The target is a phage DNA-binding protein.

Target sequence: MNRLKELRQEKKVSQKAIAEMLAVNEKTVSRWENGESNIKPEKAQQLADYFGVSVGYLLGYSDFKTPEDFLDSREIVHHEEVGDIIELKANPIELLTFNTIGEKRIDDFYSALINIANIENKKFGLGAYSSKEEAHRDINHLINNISSLPEDFRDLLVYWTMGTNIQRKIVMDLSKEFANSNNSIDN

Starting minibinder sequence: MKRKARVRVFYVDKKNIPYLVSEVEIDIDDKGMLKILKDAIEKAPEGVKYVIVETQFEDGEIETLIKKQ

Predicted starting complex, target first:
Amino acid sequence: MNRLKELRQEKKVSQKAIAEMLAVNEKTVSRWENGESNIKPEKAQQLADYFGVSVGYLLGYSDFKTPEDFLDSREIVHHEEVGDIIELKANPIELLTFNTIGEKRIDDFYSALINIANIENKKFGLGAYSSKEEAHRDINHLINNISSLPEDFRDLLVYWTMGTNIQRKIVMDLSKEFANSNNSIDN
Amino acid sequence: MKRKARVRVFYVDKKNIPYLVSEVEIDIDDKGMLKILKDAIEKAPEGVKYVIVETQFEDGEIETLIKKQ
């Protein structure tokens, strides 16, 4: 269940005002709040930015408004050598893709990446992953390399990954059009 | 009780984006992890918000140490 209604009421903003901000029909906002339709990623990001929360919190995929709130909720362990630290039994990339898809959807993201990788491997006569652990190990390495890229580029790759084949083609075609336009000196 | 592990060091900038700065496979224990974290903290560039040391053991167990700067 998303938190759009709760956040809107806390900020004392009408459904109409939200609809106008997002250039959508007021009925669309009502359907989002009632769970009758899903908030699309672009609109979810705009709403999350407006309310000052992560997309994952807005969509109900995280219980923490920000990554800082998550870390601040963790138990602190003191060591003389390094001072106060947080100790976790979790992959830190799950924490840090938080703003894009939320902590509860990390498995969905990994599954989408594994599926794409298996499709591409099959095209080149390569085998699919032999185990879930092997796939996760490779995907973690890929994501670590992606995570060193600018945030908006990382977010684009995450959204692209979780799309359908048709949606990915549309994004690729648009990207090609933008690149061709930018070959002029006037961009 | 040192165990064979993959140890990765990440810095996280103020935009909450982690980037990998070191990866090694070594036999390591808790003291070794803390030493790697200490060295990473000392070498952290200005603007680093978190320093992270992730240790993944051969059995799949993960231990992650995080220092808020």
């Amino acid at each position: 269940m998303n938190r759009l209604k709760e956040l809107r009421q806390e900020k004392k903003v009408s459904q109409k005002a939200i609809a106008e901000m997002l250039a959508v029909n007021e009925k669309t906002v009502s359907r989002w709040e009632n769970g009758e339709s899903n908030i699309k990623p672009e609109k979810a990001q705009q709403l999350a930015d407006y309310f000052g929360v992560s997309v994952g919190y807005l969509l109900g995929y995280s219980d923490f408004k920000t990554p800082e709130d998550f870390l601040d909720s963790r138990e602190i362990v003191h060591h003389e050598e390094v001072g106060d630290i947080i100790e976790l039994k979790a992959n830190p990339i799950e924490l840090l893709t938080f703003n894009t898809i939320g902590e509860k959807r990390i498995d969905d993201f990994y599954s989408a990446l594994i599926n794409i990788a298996n499709i591409e491997n099959k095209k080149f006569g390569l085998g699919a992953y032999s185990s879930k652990e092997e796939a996760h190990r490779d995907i973690n390495h890929l994501i670590n390399n992606i995570s060193s890229l600018p945030e908006d580029f990382r977010d684009l790759l995450v959204y692209w990954t979780m799309g359908t084949n048709i949606q990915r083609k549309i994004v690729m075609d648009l990207s090609k059009e933008f690149a061709n336009s930018n070959n002029s000196i006037d961009n | 009780m040192k165990r064979k592990a993959r140890v990765r060091v990440f810095y996280v900038d103020k935009k909450n984006i982690p980037y990998l700065v070191s990866e090694v496979e070594i036999d390591i224990d808790d003291k070794g992890m803390l030493k790697i974290l200490k060295d990473a903290i000392e070498k952290a560039p200005e603007g680093v918000k978190y320093v992270i040391v992730e240790t993944q053991f051969e059995d799949g167990e993960i231990e992650t140490l995080i220092k808020k700067q």

All structures and outcomes here come from computational prediction, not from laboratory measurement.

## Variant 1: positions 18 and 65

The first variant makes two swaps in the binder, P18→A and L65→M. P18, on strand 2, rests against target I93 and L96, while L65, on strand 4, touches target I85 and E87.

The pair is predicted to be tolerated, and the starting design remains the parent sequence. A18 keeps target I93 and adds a backbone hydrogen bond to target S147, while M65 touches only target I85. The new bond may offset the lost packing.

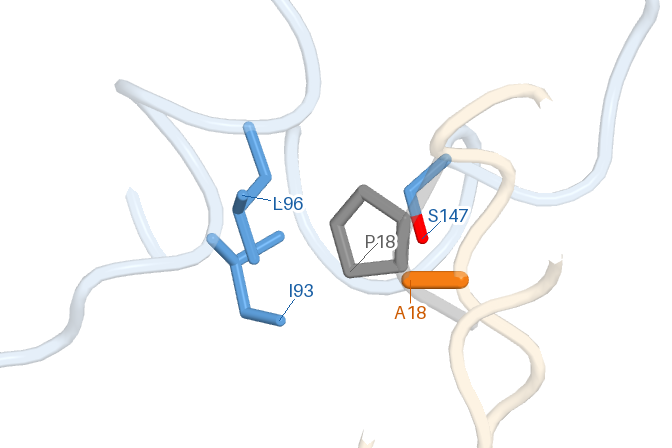
P18→A near target I93, L96 and S147, with the old side chain gray, the new one orange and target residues blue. Only one of the repeated predictions is pictured each time, with dashes for its possible hydrogen bonds; the description keeps to bonds found in a majority of the models.

## Variant 2: position 65

Here L65→M is made alone, replacing the leucine that lies against target I85 and E87.

The ranking hardly moves, so the swap is not kept. Methionine still covers target I85, which suggests that one nonpolar side chain can stand in for another here.

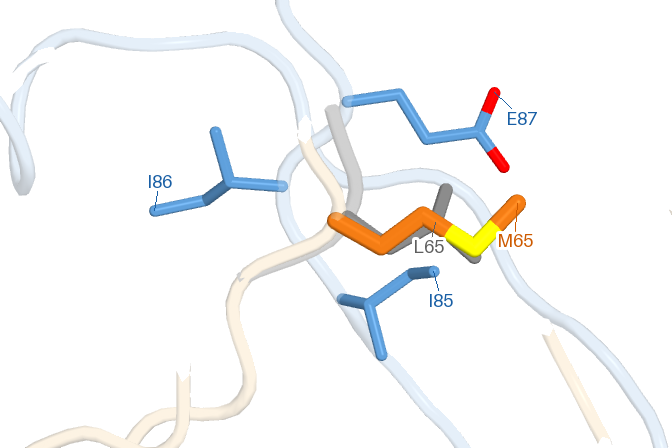
L65→M beside target I85, I86 and E87.

## Variant 3: positions 23 and 67

E23→Q accompanies K67→L. E23, on strand 2, has no consistent target partner. K67, on strand 4, hydrogen-bonds to the backbone of target V82 and D84 and leans on I85.

This variant ranks far worse and is dropped. The prediction cannot place it reliably, leaving no new contacts to interpret. Leucine cannot reproduce lysine's side-chain hydrogen bonds, a plausible cause, although E23→Q may contribute.

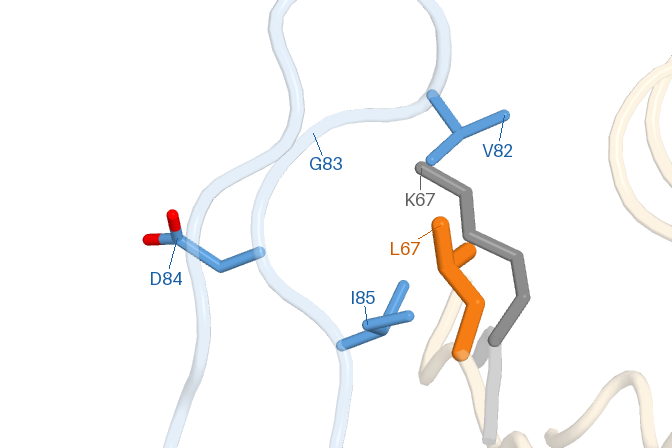
K67→L with target V82, G83, D84 and I85.

## Variant 4: positions 18 and 64

The swaps are P18→T and T64→V. P18 touches target I93 and L96. T64, on strand 4, pairs its backbone with target L88, hydrogen-bonds to the backbone of target A90 and touches target P92.

The variant comes out about level, and the parent sequence stands. The binder shifts, T18 has no lasting contact, and V64 retains only the backbone pairing. Valine lacks threonine's hydroxyl, but a new backbone bond between binder I62 and target A90 may compensate.

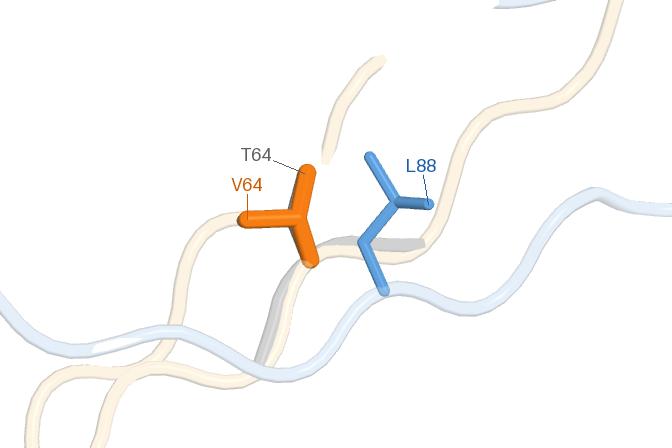
T64→V near target L88, with the old binder overlaid on the new pose.

## Variant 5: positions 54 and 64

This variant combines E54→Q with T64→S. E54, on strand 3, only grazes target N91 and P92, while T64 engages target L88, A90 and P92.

The pair is predicted to strengthen binding, and both swaps enter the parent sequence. Q54 hydrogen-bonds to target N91 and N144, and S64 preserves threonine's contacts. Unlike glutamate, glutamine can donate as well as accept hydrogen bonds, which may suit these asparagines, though neither swap is tested alone.

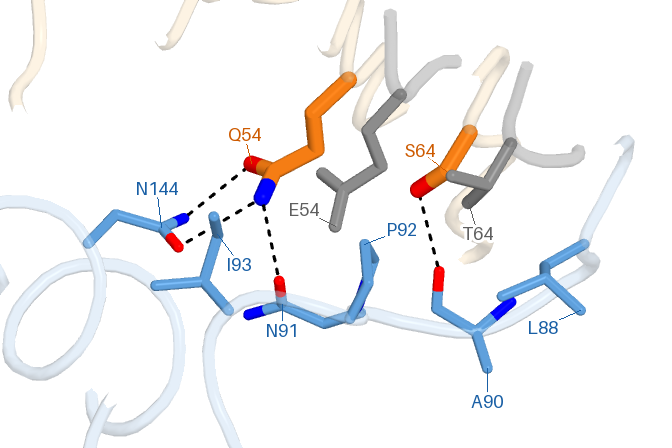
T64→S and E54→Q among target L88, A90, N91, P92, I93 and N144.

## Variant 6: positions 37 and 65

Next come L37→M and L65→T. L37, on the binder's helix, sits against target V82 and I85, and L65 against target I85 and E87.

Predicted binding is essentially unchanged, and neither swap is carried forward. M37 keeps target V82 and T65 keeps target I85, so together they may still cover enough of this nonpolar patch.

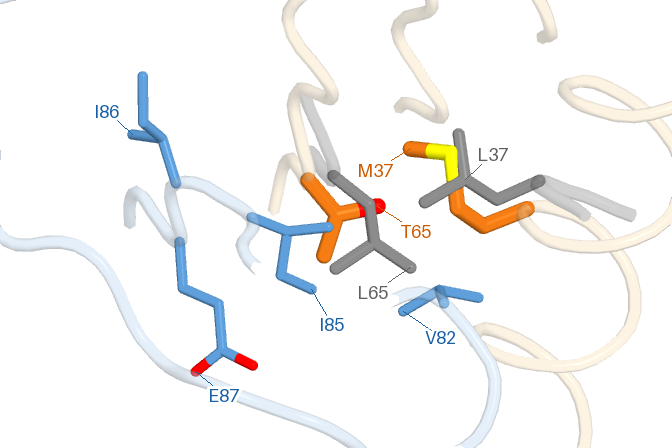
L65→T and L37→M near target V82, I85, I86 and E87.

## Variant 7: positions 34 and 66

L34→S is paired with I66→T. L34, on the helix, touches target H79. I66, on strand 4, pairs its backbone with target I86 and nestles among target I86, L88 and P92.

The variant comes out behind in the prediction and is set aside. S34 hydrogen-bonds to target H79, while T66 keeps the backbone pairing but loses the packing. Small polar side chains probably bury less of the target's surface, though the cost cannot be assigned to either swap.

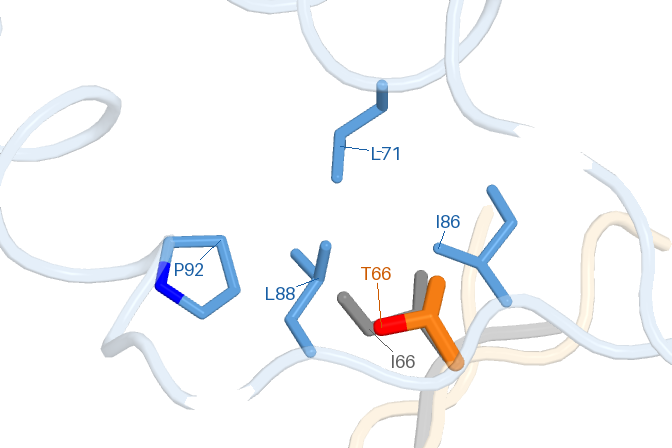
I66→T with target L71, I86, L88 and P92.

## Variant 8: positions 10 and 52

The binder now receives F10→Y and I52→K. F10, on strand 1, lies against target I93 and N144, and I52, on strand 3, against target P92.

Together they are predicted to be severely damaging and are discarded. Y10 trades its packing for a hydrogen bond to target S147, and K52 only brushes target L95. A hydroxyl and a charge may both fit poorly against this largely nonpolar surface.

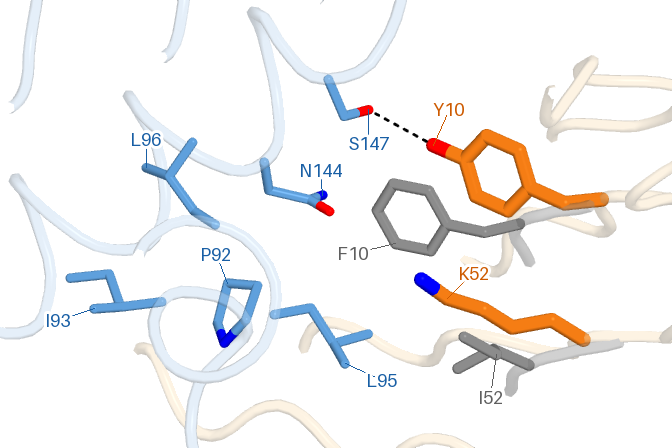
F10→Y and I52→K near target P92, I93, L95, L96, N144 and S147.

## Variant 9: position 8

R8→Q changes a strand 1 arginine that hydrogen-bonds to target H141 and rests on target N144.

This single swap ranks better and joins the parent sequence. Q8 hydrogen-bonds to target N144, binder E23 now touches and hydrogen-bonds to target H141, and binder P18 gains a backbone bond to target S147. The shorter, neutral side chain may let its neighbors settle against the target, so a swap can matter beyond its own contacts.

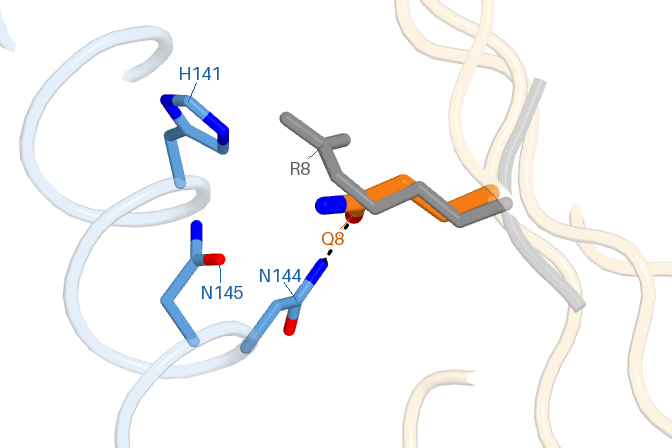
R8→Q facing target H141, N144 and N145.

## Variant 10: positions 10 and 60

F10→W comes with G60→E. F10 contacts target I93 and N144, while G60, on strand 4, scarcely reaches target R137.

The combination is predicted to destabilize the complex greatly, and the parent sequence stays. W10 touches target P92, I93 and N144, and E60 finds no steady partner. The binder shifts, and its V12 and N16 lose target L96. The larger ring may displace the sheet, or replacing glycine may strain the backbone.

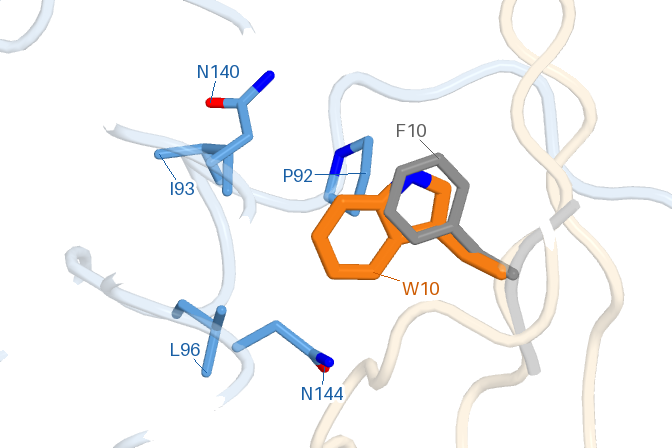
F10→W near target P92, I93, L96, N140 and N144, with the old binder overlaid on the new pose.

## Variant 11: positions 10 and 61

Here the swaps are F10→L and E61→H. F10 covers target I93 and N144, and E61, on strand 4, forms a salt bridge with target K89.

Binding is predicted to weaken, so neither is kept. L10 retains phenylalanine's partners, but H61 hardly meets target K89, and binder I17 and Y19 lose target S148. The missing salt bridge, the smaller side chain at position 10, or both could be responsible.

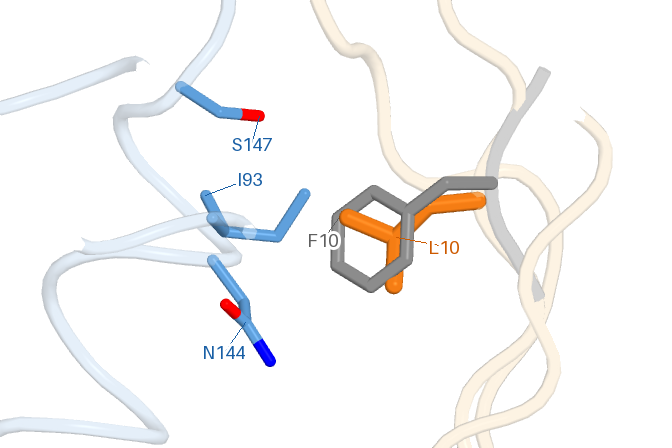
F10→L beside target I93, N144 and S147.

## Variant 12: positions 18 and 56

This variant carries P18→Y and Q56→Y. P18 touches target I93, L96 and S147, with a backbone bond to the last. Q56, on strand 3, lies against target R137 and N140 and hydrogen-bonds to N140.

It falls far behind in the prediction and is dropped. Y18 keeps the packing but loses the backbone bond, while Y56 touches target N140 and bonds to target N144. Binder V12 and N16 lose target L96, suggesting that one or both rings prop the surfaces apart.

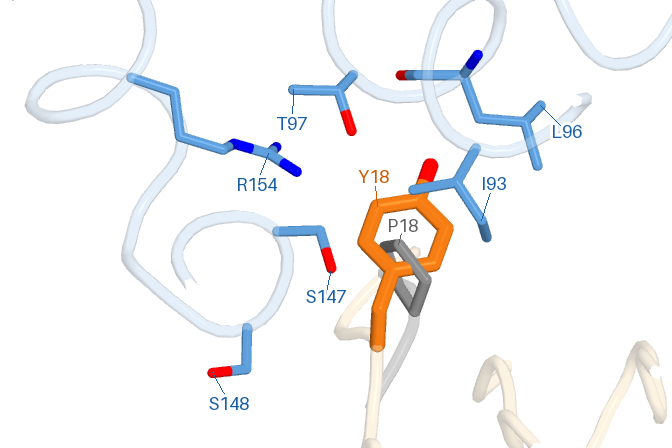
P18→Y among target I93, L96, T97, S147, S148 and R154.

## Variant 13: positions 8 and 23

Q8→S is combined with E23→L. Q8 hydrogen-bonds to target N144, and E23 both touches and hydrogen-bonds to target H141.

The result ranks worse, leaving the parent sequence in place. S8 only skims target N144, and L23 has no persistent contact. Serine is probably too short to replace glutamine, and leucine's side chain cannot hydrogen-bond, so either swap could explain the decline.

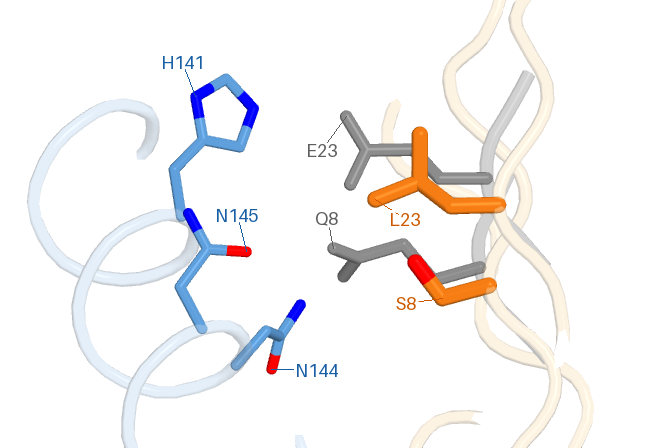
Q8→S and E23→L opposite target H141, N144 and N145.

## Variant 14: positions 16 and 18

N16→F and P18→A both alter strand 2. N16 touches target L96, while P18 contacts target I93, L96 and S147.

The variant comes out ahead in the prediction and becomes the parent sequence. F16 spans target E68 and L96, and A18 keeps only the backbone bond to target S147. Since P18→A is tolerated in variant 1, the ring's broader packing is the likelier cause, but that comparison involves a different background.

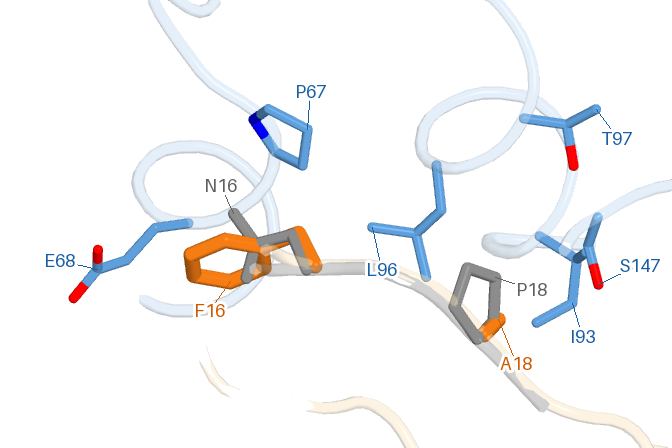
P18→A and N16→F near target P67, E68, I93, L96, T97 and S147.

## Variant 15: position 52

I52→Y replaces the strand 3 isoleucine that rests on target P92.

The swap is predicted to be damaging and is not adopted. Y52 touches target P92 and I93 and hydrogen-bonds to target N91, but binder I66 loses its packing against target L88. The ring may crowd the neighboring strand, a reminder that added contacts need not improve a design.

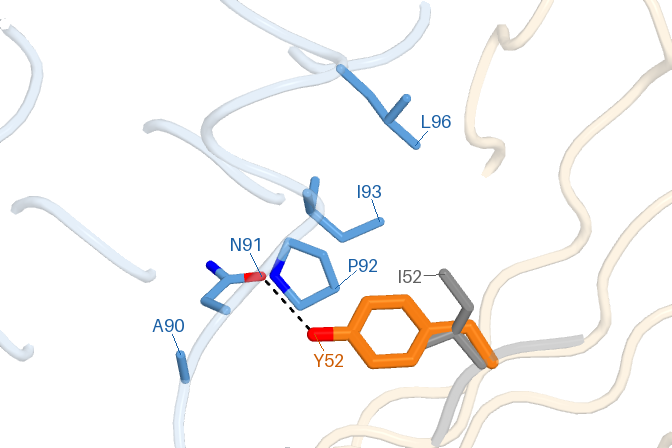
I52→Y with target A90, N91, P92, I93 and L96.

## Variant 16: positions 60 and 66

G60→F and I66→Y both fall on strand 4. G60 grazes target R137, while I66 pairs with the backbone of target I86 and fits against target I86, L88 and P92.

Predicted binding weakens sharply, and both swaps are discarded. The binder moves, and neither new residue holds a target contact. Tyrosine may be too large for isoleucine's niche, although loss of the glycine, which also accompanies a shift in variant 10, could matter too.

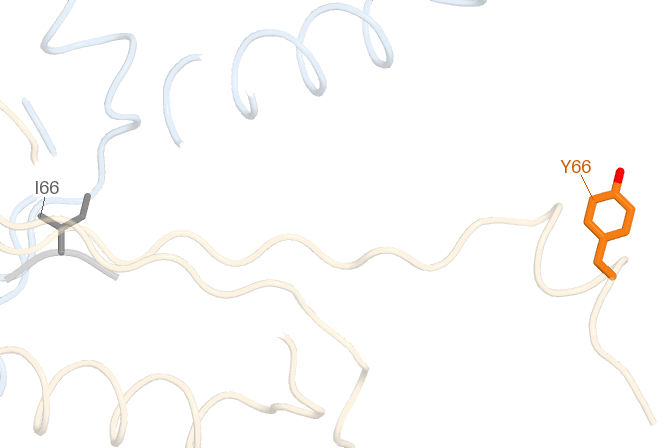
I66→Y with the old binder overlaid on the new pose and no target residue near enough to draw.

## Variant 17: positions 30 and 58

D30→F is made alongside E58→L. D30, on the helix, has no regular target partner, and E58, in a loop, makes a backbone hydrogen bond with target R137.

The variant ties roughly with the parent sequence, which is retained. F30 reaches target H79 and E87, but L58 only brushes target R137, and binder K38 loses target V82. The gains and losses may cancel.

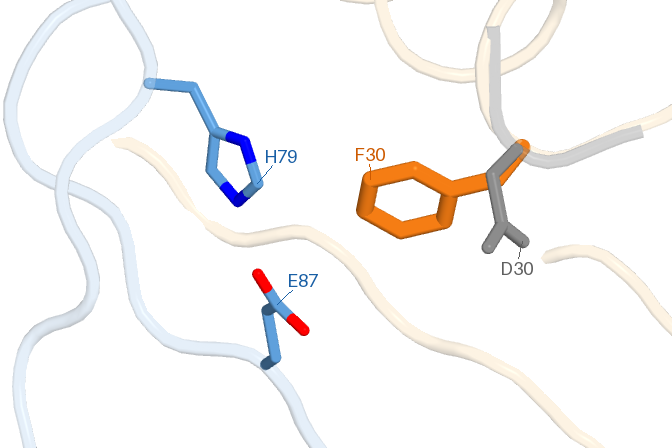
D30→F beside target H79 and E87.

## What the predictions favor

The best design overall is variant 14, which ranks far better than the start and carries R8→Q, N16→F, P18→A, E54→Q and T64→S.

Final sequence: MKRKARVQVFYVDKKFIAYLVSEVEIDIDDKGMLKILKDAIEKAPEGVKYVIVQTQFEDGEIESLIKKQ

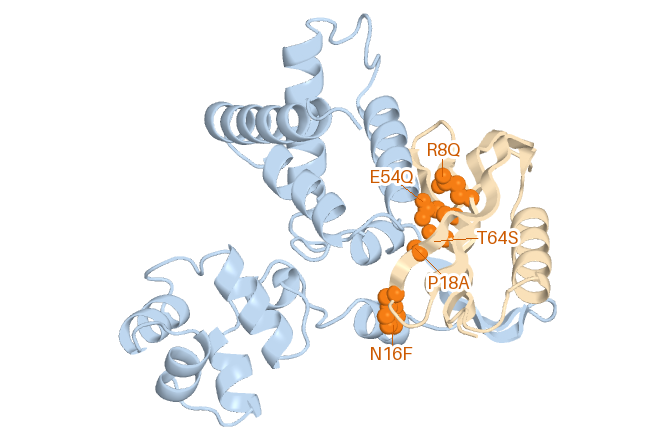
The final complex, with the target pale blue, the binder pale orange and side chains that differ from the start as orange spheres.

The predictions favor a binder whose strand 4 pairs with the backbone of target L88 and I86 through positions 64 and 66. Isoleucine suits position 66, serine supplies a small hydroxyl-bearing side chain at 64, and lysine at 67 reaches the backbone of target V82 and D84. Binder K49, E63 and K68 add salt bridges to target E68, K89 and D72, respectively, though no variant tests them.

Against target P92, I93 and L96, the preference is for nonpolar side chains of fitting size: phenylalanine at binder positions 10 and 16 and isoleucine at 52, with a small residue at 18. Against target N91, H141 and N144, it is for hydrogen-bonding side chains with enough reach: glutamine at binder positions 8 and 54 and glutamate at 23. Binder positions 37 and 65 appear more forgiving.

The predictions disfavor tyrosine at binder position 52. With less certainty, because these swaps come in pairs, they also argue against lysine at 52, bulky rings at 18 and 56, and replacing binder F10, E23, G60, I66 or K67.